Target, the CARD domain of bovine caspase recruitment domain-containing protein 19: DRLVQDTPFLTSLGRLSEQQVDRIILQLNRYYPQILSNKDAEKFRNPKLSLRVRLCDLLGHLQRSGERDCQEFYRALYIHAQPLHSCLPSRH

Starting antibody Fv, with heavy (H:) and light (L:) chains each numbered sequentially: VH: EVQLVESGGGLVQPGRSLRLSCTASGFTFSDYDFDWVRQAPGKGLEWVAEIEAGGEDVHTEYAESVKGRFTISRDDSKSIVYLQMNSLRTEDTALYYCTRLYVLVINFILNAYMDVWGKGTTVTVSS VL: DIQMTQSPSSVSASVGDRVTITCRASQSVRSLLNWYQQKPGKAPKLLIYKASNLYSGVPSRFSGSGSGTDFTLTISSLQPEDFASYFCQQTAYTDLTFGGGTKVEME

Predicted structure:
């Protein structure tokens, strides 16, 4: 729903940097509650895959995991990419 | 009419530099990513570099064979993509194409392909 | 370092023949595989994107299939304008690697 609306914006390569995506994944993996397993976090941080592919995988995974996981993603987005969070299509 | 026109090719000696330009028209330039693809005489296609759409912190990617020597850039106000080629080698001899990369993500499904190509500009690196 | 291997490197065929070209990736590219046609002296043109989707304006005699590492482009009944080189391209990795190409030429 909200994540579906925001995905085209978030997956544009000029929006999120490699570093921001890395910080978001680590927050979802290392802090309570653990949203991403160690295996999933490694999968989504594979530097050989393009950032667009990794973001599609990550966001699709979160959407399938449920609303709570999506909410934790938006919290991480606010922390690590606040200007981008303020421009989300879903907030307008 | 959607169009990409490359220029700036020529004959240069190894170790020298060239700057290629790609002028775009007929579409909203700032919405698209652009790539350079080259083709050595009688050979296949080789991806060289990509520059993403976006503001000040535009993301770029390079083939390993050109990393550190080539720089892709864009001027959205002029609708031009550039390829600065330094420390040229004979292996860089090729026809250089400018391409438009279409990228669309719907329901977490990626579509990415090169839908518009220029005619190319020839670079010959020879002693 | 993803490698894209096309086979055959060339094929001789006649108008009306069914032509099959393969593309193999050294590791999975999912379905993120495109096919391009290049006629002599011309720029490439997109035929198929995301393994099996026909690009606008491309004749229905072209079809693509496959996923993961093995992909196929098929021309069901070769026409005179189809004598050209064909290239696969992956878009799953940061380097947008092309295959080496397959030249389809008149027998």
């Amino acid at each position: 729903d909200r994540l579906v609306q925001d995905t085209p914006f978030l997956t544009s390569l000029g929006r999120l940097s490699e570093q921001q995506v890395d910080r978001i994944i680590l927050q979802l993996n290392r802090y309570y509650p653990q949203i991403l397993s160690n295996k999933d976090a490694e999968k989504f941080r594979n530097p050989k895959l393009s950032l667009r592919v990794r973001l599609c995988d990550l966001l699709g995974h979160l959407q399938r995991s449920g609303e709570r996981d999506c909410q934790e993603f938006y919290r991480a987005l606010y922390i690590h990419a606040q200007p981008l969070h303020s421009c989300l299509p879903s907030r307008h | 009419e959607v169009q990409l026109v490359e220029s700036g090719g020529g004959l240069v000696q190894p170790g020298r530099s060239l700057r290629l330009s790609c002028t775009a028209s007929g579409f909203t330039f700032s919405d698209y990513d652009f790539d350079w693809v080259r083709q050595a005489p009688g050979k296949g296609l080789e991806w060289v570099a990509e520059i993403e759409a976006g503001g000040e912190d535009v993301h770029t990617e390079y083939a390993e064979s050109v990393k550190g020597r080539f720089t892709i850039s864009r001027d959205d106000s002029k609708s031009i993509v550039y390829l600065q080629m330094n420390s040229l080698r004979t292996e860089d001899t090729a026809l250089y194409y400018c391409t438009r990369l279409y990228v669309l993500v719907i329901n977490f499904i990626l579509n990415a392909y090169m839908d518009v190509w220029g005619k190319g500009t020839t670079v010959t690196v020879s002693s | 370092d993803i490698q894209m291997t096309q086979s055959p490197s060339s094929v001789s065929a006649s108008v009306g023949d069914r032509v099959t070209i393969t593309c193999r990736a050294s590791q999975s590219v999912r379905s993120l595989l495109n096919w391009y046609q290049q006629k002599p002296g011309k720029a490439p043109k997109l035929l198929i994107y995301k393994a099996s989707n026909l690009y606008s304006g491309v004749p229905s005699r072209f079809s693509g299939s496959g996923s993961g590492t093995d992909f196929t482009l098929t021309i069901s009944s070769l026409q005179p304008e189809d004598f050209a080189s064909y290239f696969c391209q992956q878009t799953a990795y940061t380097d947008l690697t092309f295959g080496g190409g397959t030249k389809v030429e008149m027998e």

Every structure and effect described here is predicted, and none is measured.

## Mutant 1

L:Tyr93 lies against target Lys48 and Leu49, while L:Thr94 touches Ser50 and shares a backbone hydrogen bond with Lys48. Do L:Y93F and L:T94S improve or spoil predicted binding?

They seem to do neither, so the starting antibody remains the working design. L:Phe93 keeps the ring's contacts, and L:Ser94 adds hydrogen bonds to the target backbone from Lys48 to Ser50, without evident benefit.

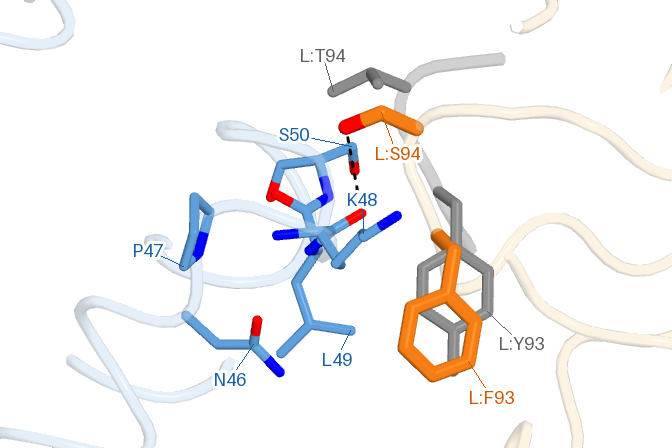
L:T94S and L:Y93F beside target Asn46 to Ser50, with old side chains gray, new ones orange and target residues blue. In every panel, a dashed line is a polar contact in that particular model; some don't hold up in repeat predictions, and the text doesn't count them.

## Mutant 2

H:Val105, in CDR-H3, nestles against target Thr11 and Cys56. Does H:V105F reduce predicted affinity?

Yes, it seems to, and the valine stays. The ring reaches the same residues, but H:Leu110 loses contact with target Arg52. The extra bulk may crowd the target's helices and shift the loop.

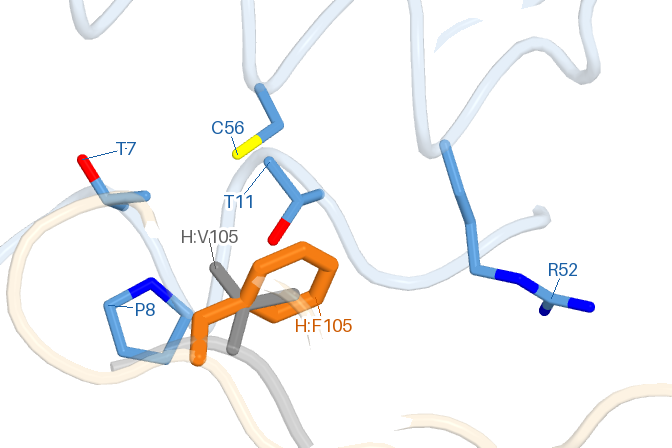
H:V105F among target Thr7, Pro8, Thr11, Arg52 and Cys56.

## Mutant 3

H:Glu52, in CDR-H2, touches target Leu13, and L:Tyr93 meets target Lys48 and Leu49. Should we expect H:E52Q with L:Y93F to boost binding?

Yes, a boost is predicted, and both join the working design. H:Gln52 only grazes target Gly14 and Arg52, but H:Ala53 now meets target Leu13 and H:Leu110 reaches target Val53. L:Phe93 keeps the same partners. Removing the charge may let CDR-H2 settle beside the nonpolar leucine, though this pair isolates neither mutation.

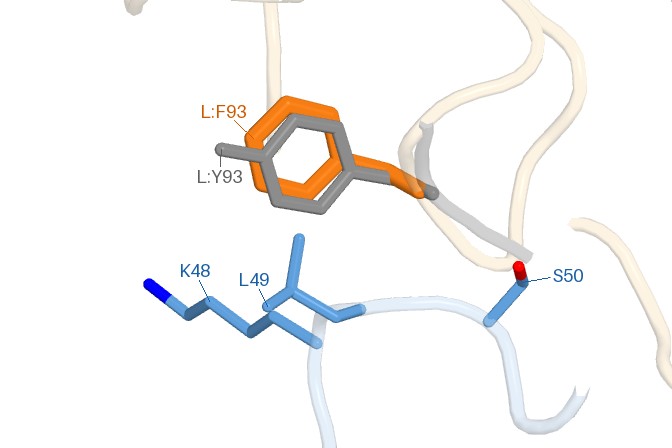
L:Y93F beside target Lys48, Leu49 and Ser50.

## Mutant 4

H:Phe108 covers target Leu3, Val4, Thr7, Leu59, Gly60 and Gln63. H:Ala53 touches target Leu13 and shares a backbone hydrogen bond with Gly14, as L:Ala92 does with target Ser50. With H:A53M, H:F108R and L:A92M, is modelled binding tighter or looser?

Neither, so the working design stands. H:Arg108 retains only target Gly60 and Gln63 and approaches the like-charged Arg64. However, H:Met53 contacts target Ser12, Leu13 and Arg15, L:Met92 adds target Leu49, and H:Asp33 gains a salt bridge with target Arg15. Gains and losses may cancel.

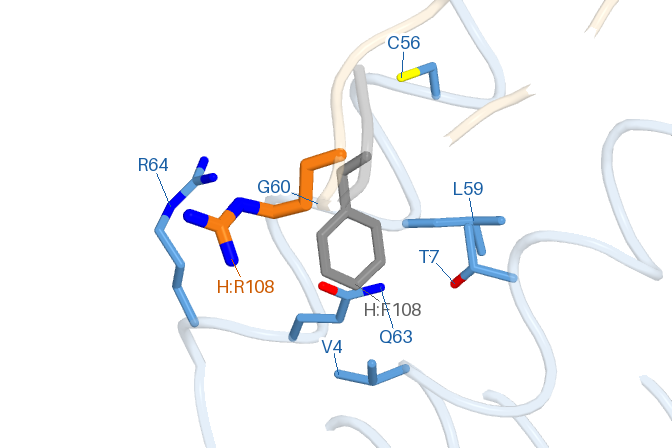
H:F108R near target Val4, Thr7, Leu59, Gly60, Gln63 and Arg64.

## Mutant 5

H:Gln52 skims target Gly14 and Arg52, L:Ala92 bonds to the backbone of target Ser50, and L:Phe93 meets target Lys48 and Leu49. Do H:Q52E, L:A92Y and L:F93Y help or harm predicted binding?

Apparently neither, and none is kept. L:Tyr92 trades the backbone bond for contact with target Leu49 and Val53 and a hydrogen bond to Asp57. That may offset the glutamate's return and the loss of H:Glu50's salt bridge with target Arg52.

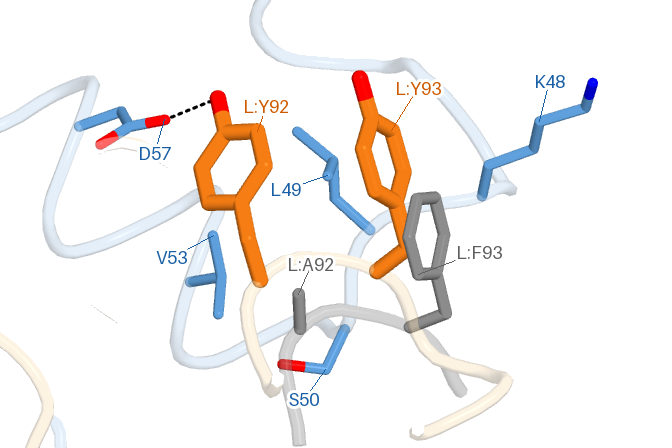
L:A92Y and L:F93Y near target Lys48 to Ser50, Val53 and Asp57.

## Mutant 6

L:Phe93 rests on target Lys48 and Leu49. Does L:F93Y alone lower computed affinity?

No, it seems steady, and phenylalanine stays. Tyrosine makes the same contacts, so its hydroxyl appears unimportant. This points to H:E52Q as the useful mutation in mutant 3.

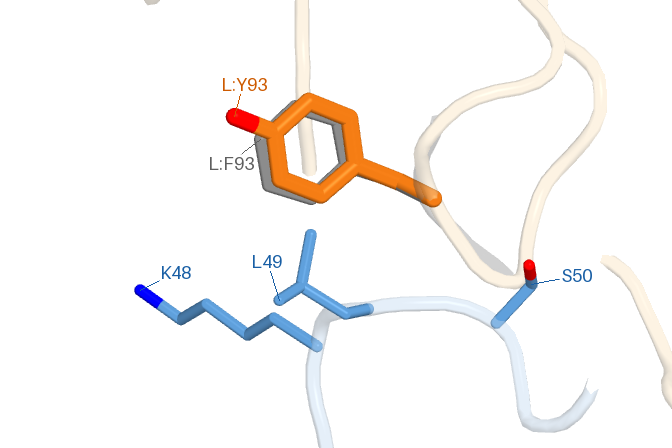
L:F93Y beside target Lys48, Leu49 and Ser50.

## Mutant 7

H:Tyr102 has no lasting target contact, L:Phe93 touches target Lys48 and Leu49, and L:Thr94 bonds to that lysine's backbone. Should we expect a boost from H:Y102P, L:F93Y and L:T94S?

No, expect a decline, and all are dropped. The mutated positions show unchanged contacts, but H:Glu50 loses its salt bridge with target Arg52 and H:Leu110 leaves target Val53. Proline may distort CDR-H3, although it is not tested alone.

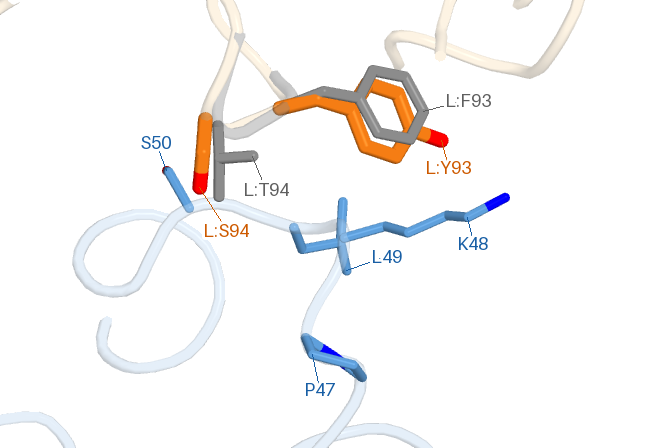
L:F93Y and L:T94S along target Pro47 to Ser50.

## Mutant 8

H:Gly54 bonds to the backbone of target Leu13, H:Asp57 touches target Ser17, and H:Val105 meets target Thr7, Thr11 and Cys56. Is a mutant with H:G54K, H:D57Q and H:V105W predicted to bind more tightly or more loosely?

More loosely than the working design, which stays. H:Lys54 loses the backbone bond, H:Gln57 keeps its contact, and H:Trp105 adds target Pro8. Crowding at H:105 would echo mutant 2, but losing a flexible glycine could also matter.

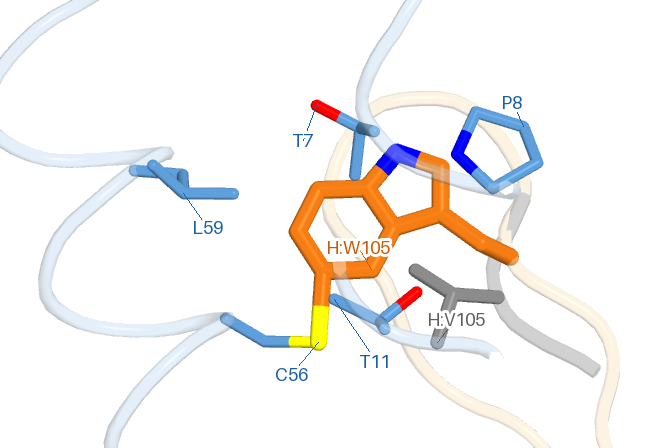
H:V105W among target Thr7, Pro8, Thr11, Cys56 and Leu59.

## Mutant 9

H:Val105 sits against target Thr7, Thr11 and Cys56. L:Thr91 brushes target Ser50 and Val53, and L:Ala92 bonds to that serine's backbone. Do H:V105T, L:T91I and L:A92H improve or spoil modelled binding?

They improve it, and all are carried forward. H:Thr105 gives up target Cys56 but hydrogen-bonds to Thr11. L:His92 keeps the backbone bond and adds target Leu49, while L:Ile91 remains peripheral. A valine-sized side chain with a hydroxyl plausibly suits the target's threonines, though the credit cannot be divided.

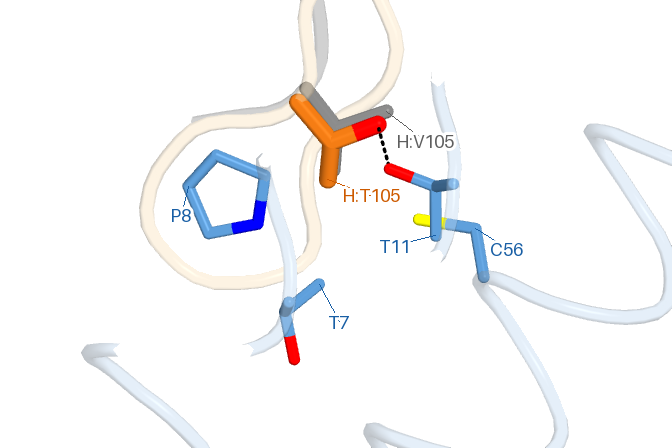
H:V105T among target Thr7, Pro8, Thr11 and Cys56.

## Mutant 10

L:Thr94 now touches target Lys48 and Leu49 while holding its backbone bond to the lysine. Does L:T94S reduce predicted affinity?

No, it seems to increase, and serine enters the working design. It keeps that bond and adds hydrogen bonds to the backbone of target Pro47 and Lys48. Shedding the methyl group may help the hydroxyl approach the loop. Mutants 1 and 7 include this mutation without a gain, so context appears to matter.

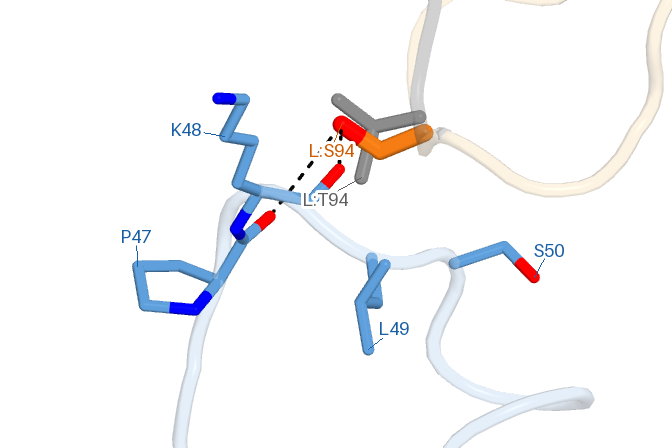
L:T94S along target Pro47 to Ser50.

## Mutant 11

H:Glu50 forms a salt bridge with target Arg52, H:Ala53 grazes target Arg15, and H:Leu110 leans on target Arg52 and Val53. Should we expect H:E50W, H:A53D and H:L110E to strengthen binding?

No, expect a steep decline, and none is kept. The antibody cannot be placed reliably, so its new contacts are unknown. Replacing a salt-bridge partner with a bulky ring while charging a nonpolar contact could disrupt the interface around target Arg52.

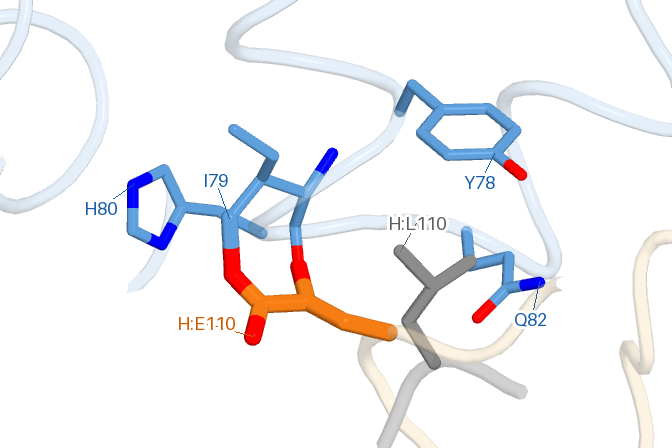
H:L110E, with the old binder overlaid on the new pose, near target Tyr78, Ile79, His80 and Gln82.

## Mutant 12

H:Asp31, in CDR-H1, touches target Leu13, H:Leu101 skims target Arg52, and H:Asn111 has no stable target contact. Do H:D31N, H:L101M and H:N111S make predicted binding tighter or looser?

Tighter, and this becomes the working design. Contacts at these positions are unchanged, while H:Leu110 gains target Cys56 and H:Asp57 leaves target Ser17. A neutral amide may suit the target leucine, or CDR-H3 may settle differently, but the contacts give no clear explanation.

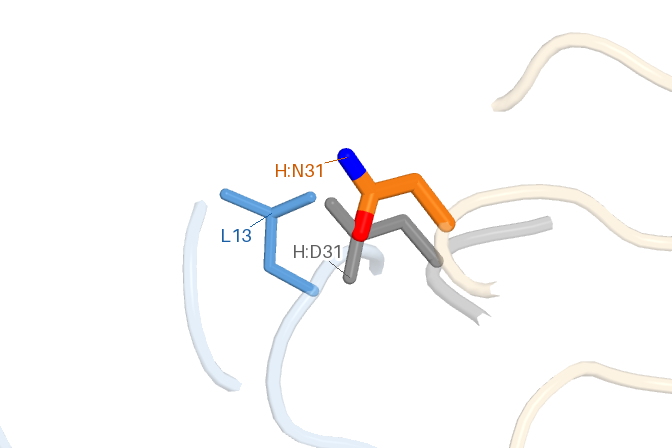
H:D31N beside target Leu13.

## Mutant 13

H:Thr105 touches target Thr7 and hydrogen-bonds to Thr11, L:Leu32 brushes target Val53, and L:Ser94 bonds to the backbone of target Pro47 and Lys48. Do H:T105Y, L:L32I and L:S94Q improve or spoil computed binding?

They spoil it badly and are discarded. No dependable arrangement of the complex emerges. Tyrosine and glutamine may be too large for sites where small hydroxyl side chains fit, though neither is tested separately.

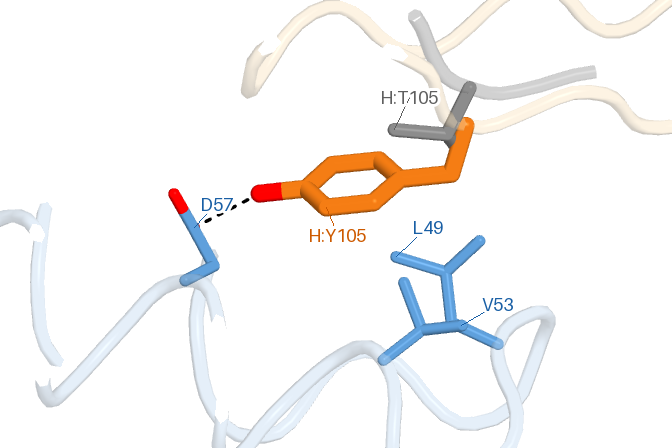
H:T105Y, with the old binder overlaid on the new pose, near target Leu49, Val53 and Asp57.

## Mutant 14

H:Ala53 grazes target Arg15, H:Phe108 covers the patch around target Leu3, Val4 and Leu59, and L:Phe93 rests on target Leu49. Do H:A53E, H:F108N and L:F93R reduce predicted affinity?

Yes, sharply, so the working design stands. H:Asn108 offers just a hydrogen bond to target Gln63, L:Arg93 scarcely reaches the target loop, and H:Asp33 loses its salt bridge with target Arg15. H:Glu53 gains a backbone bond to target Gly14, but the lost aromatic packing probably outweighs such polar additions.

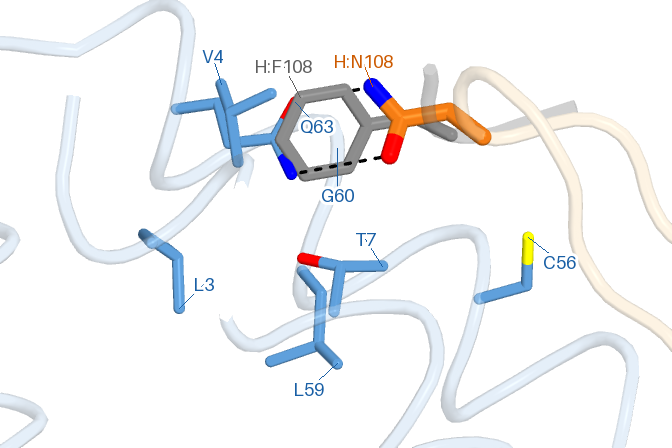
H:F108N among target Leu3, Val4, Thr7, Leu59, Gly60 and Gln63.

## Mutant 15

H:Glu50 pairs with the positive charge of target Arg52. Should we expect H:E50D to boost binding?

No, expect little change, and glutamate stays. The shorter aspartate keeps the salt bridge, suggesting that charge matters more here than length.

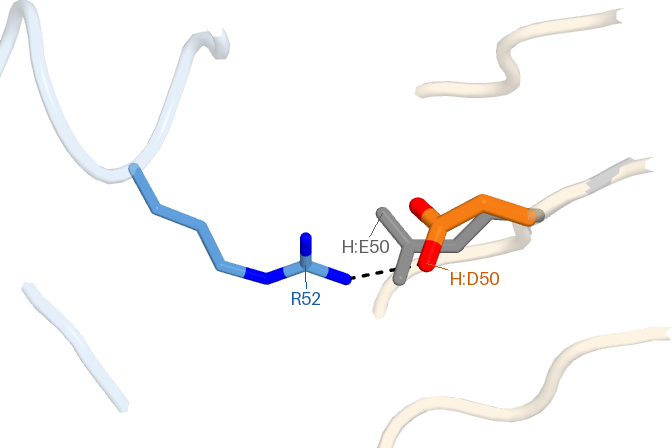
H:E50D beside target Arg52.

## Mutant 16

H:Gln52 now hydrogen-bonds to target Arg15. Is the H:Q52R mutant modelled as binding more tightly or more loosely?

More loosely, so glutamine stays. H:Arg52 presses against the target's own Arg52, while H:Asp33 loses its salt bridge with target Arg15 and contacts with target Leu13 and Glu18 disappear. Repulsion between the arginines likely unsettles this region.

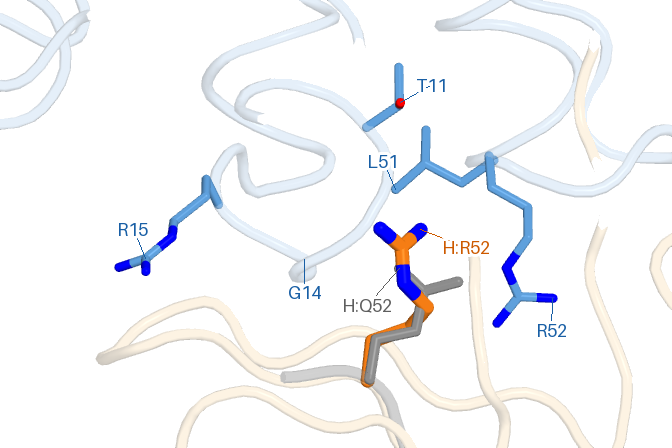
H:Q52R near target Thr11, Gly14, Arg15, Leu51 and Arg52.

## Mutant 17

H:Ala112 just reaches target Arg52, L:Asn53 has no lasting target contact, and L:Ile91 skims target Ser50 and Val53. Do H:A112L, L:N53T and L:I91L help or harm predicted binding?

They harm it and are dropped. H:Leu112 now lies against target Arg52, and the light-chain replacements add no contacts. H:Leu110 loses target Cys56, and H:Asn31 trades target Leu13 for a hydrogen bond to Arg15. Added bulk at H:112 may displace its neighbours, but the cause is not isolated.

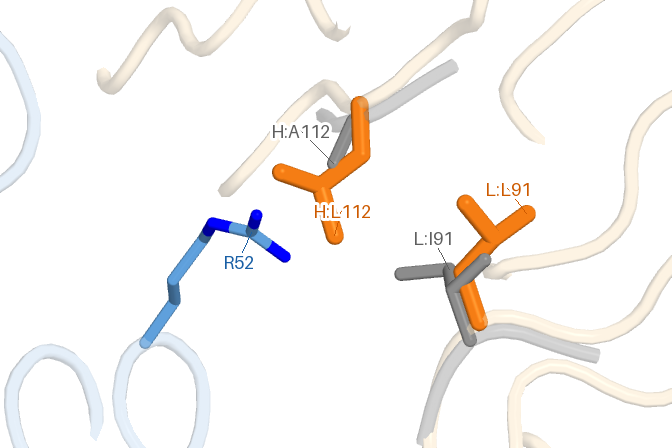
L:I91L and H:A112L with target Arg52.

## The best design

Mutant 12 is the best overall, with a confidently modelled interface and predicted binding far better than the starting antibody's. It carries H:D31N, H:E52Q, H:L101M, H:V105T, H:N111S, L:T91I, L:A92H, L:Y93F and L:T94S.

Its sequence: VH: EVQLVESGGGLVQPGRSLRLSCTASGFTFSNYDFDWVRQAPGKGLEWVAEIQAGGEDVHTEYAESVKGRFTISRDDSKSIVYLQMNSLRTEDTALYYCTRMYVLTINFILSAYMDVWGKGTTVTVSS VL: DIQMTQSPSSVSASVGDRVTITCRASQSVRSLLNWYQQKPGKAPKLLIYKASNLYSGVPSRFSGSGSGTDFTLTISSLQPEDFASYFCQQIHFSDLTFGGGTKVEME

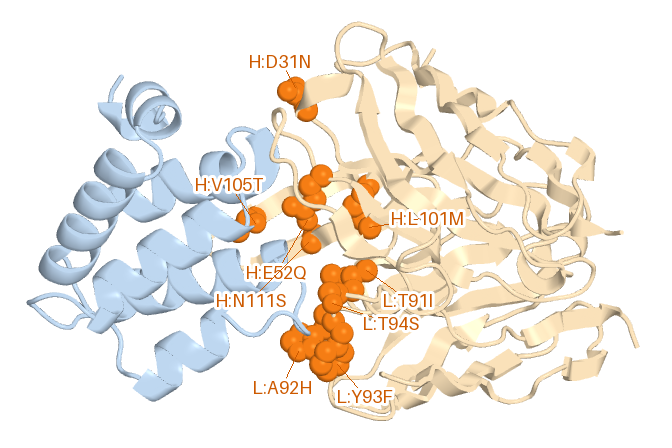
The final complex, with the target pale blue, the binder pale orange and side chains that differ from the start as orange spheres.

## What this target wants

The predictions favor nonpolar CDR-H3 side chains against the target's helices: H:Phe108 on the patch around target Leu3, Val4 and Leu59, and H:Val103 and H:Leu110 around target Arg52. H:105 does best small, with threonine able to hydrogen-bond to target Thr11.

They also favor acids at H:33 and H:50 facing target Arg52, with either acid serving at H:50 and H:Asp33 also reaching target Arg15. L:Arg30 pairs with target Asp57. At H:52, neutral glutamine appears preferable to either charge.

Along target Pro47 to Ser50, the favored CDR-L3 has backbone hydrogen bonds from L:92 and L:94, phenylalanine or tyrosine at L:93, and a small serine at L:94.

The clearest things to avoid are a large ring at H:105 and a positive charge at H:52. Combined mutations also caution against proline at H:102, bulk at H:50, charge at H:110, and replacing the rings at H:108 and L:93 together. New contacts alone do not ensure better predicted binding, especially when established ones are lost.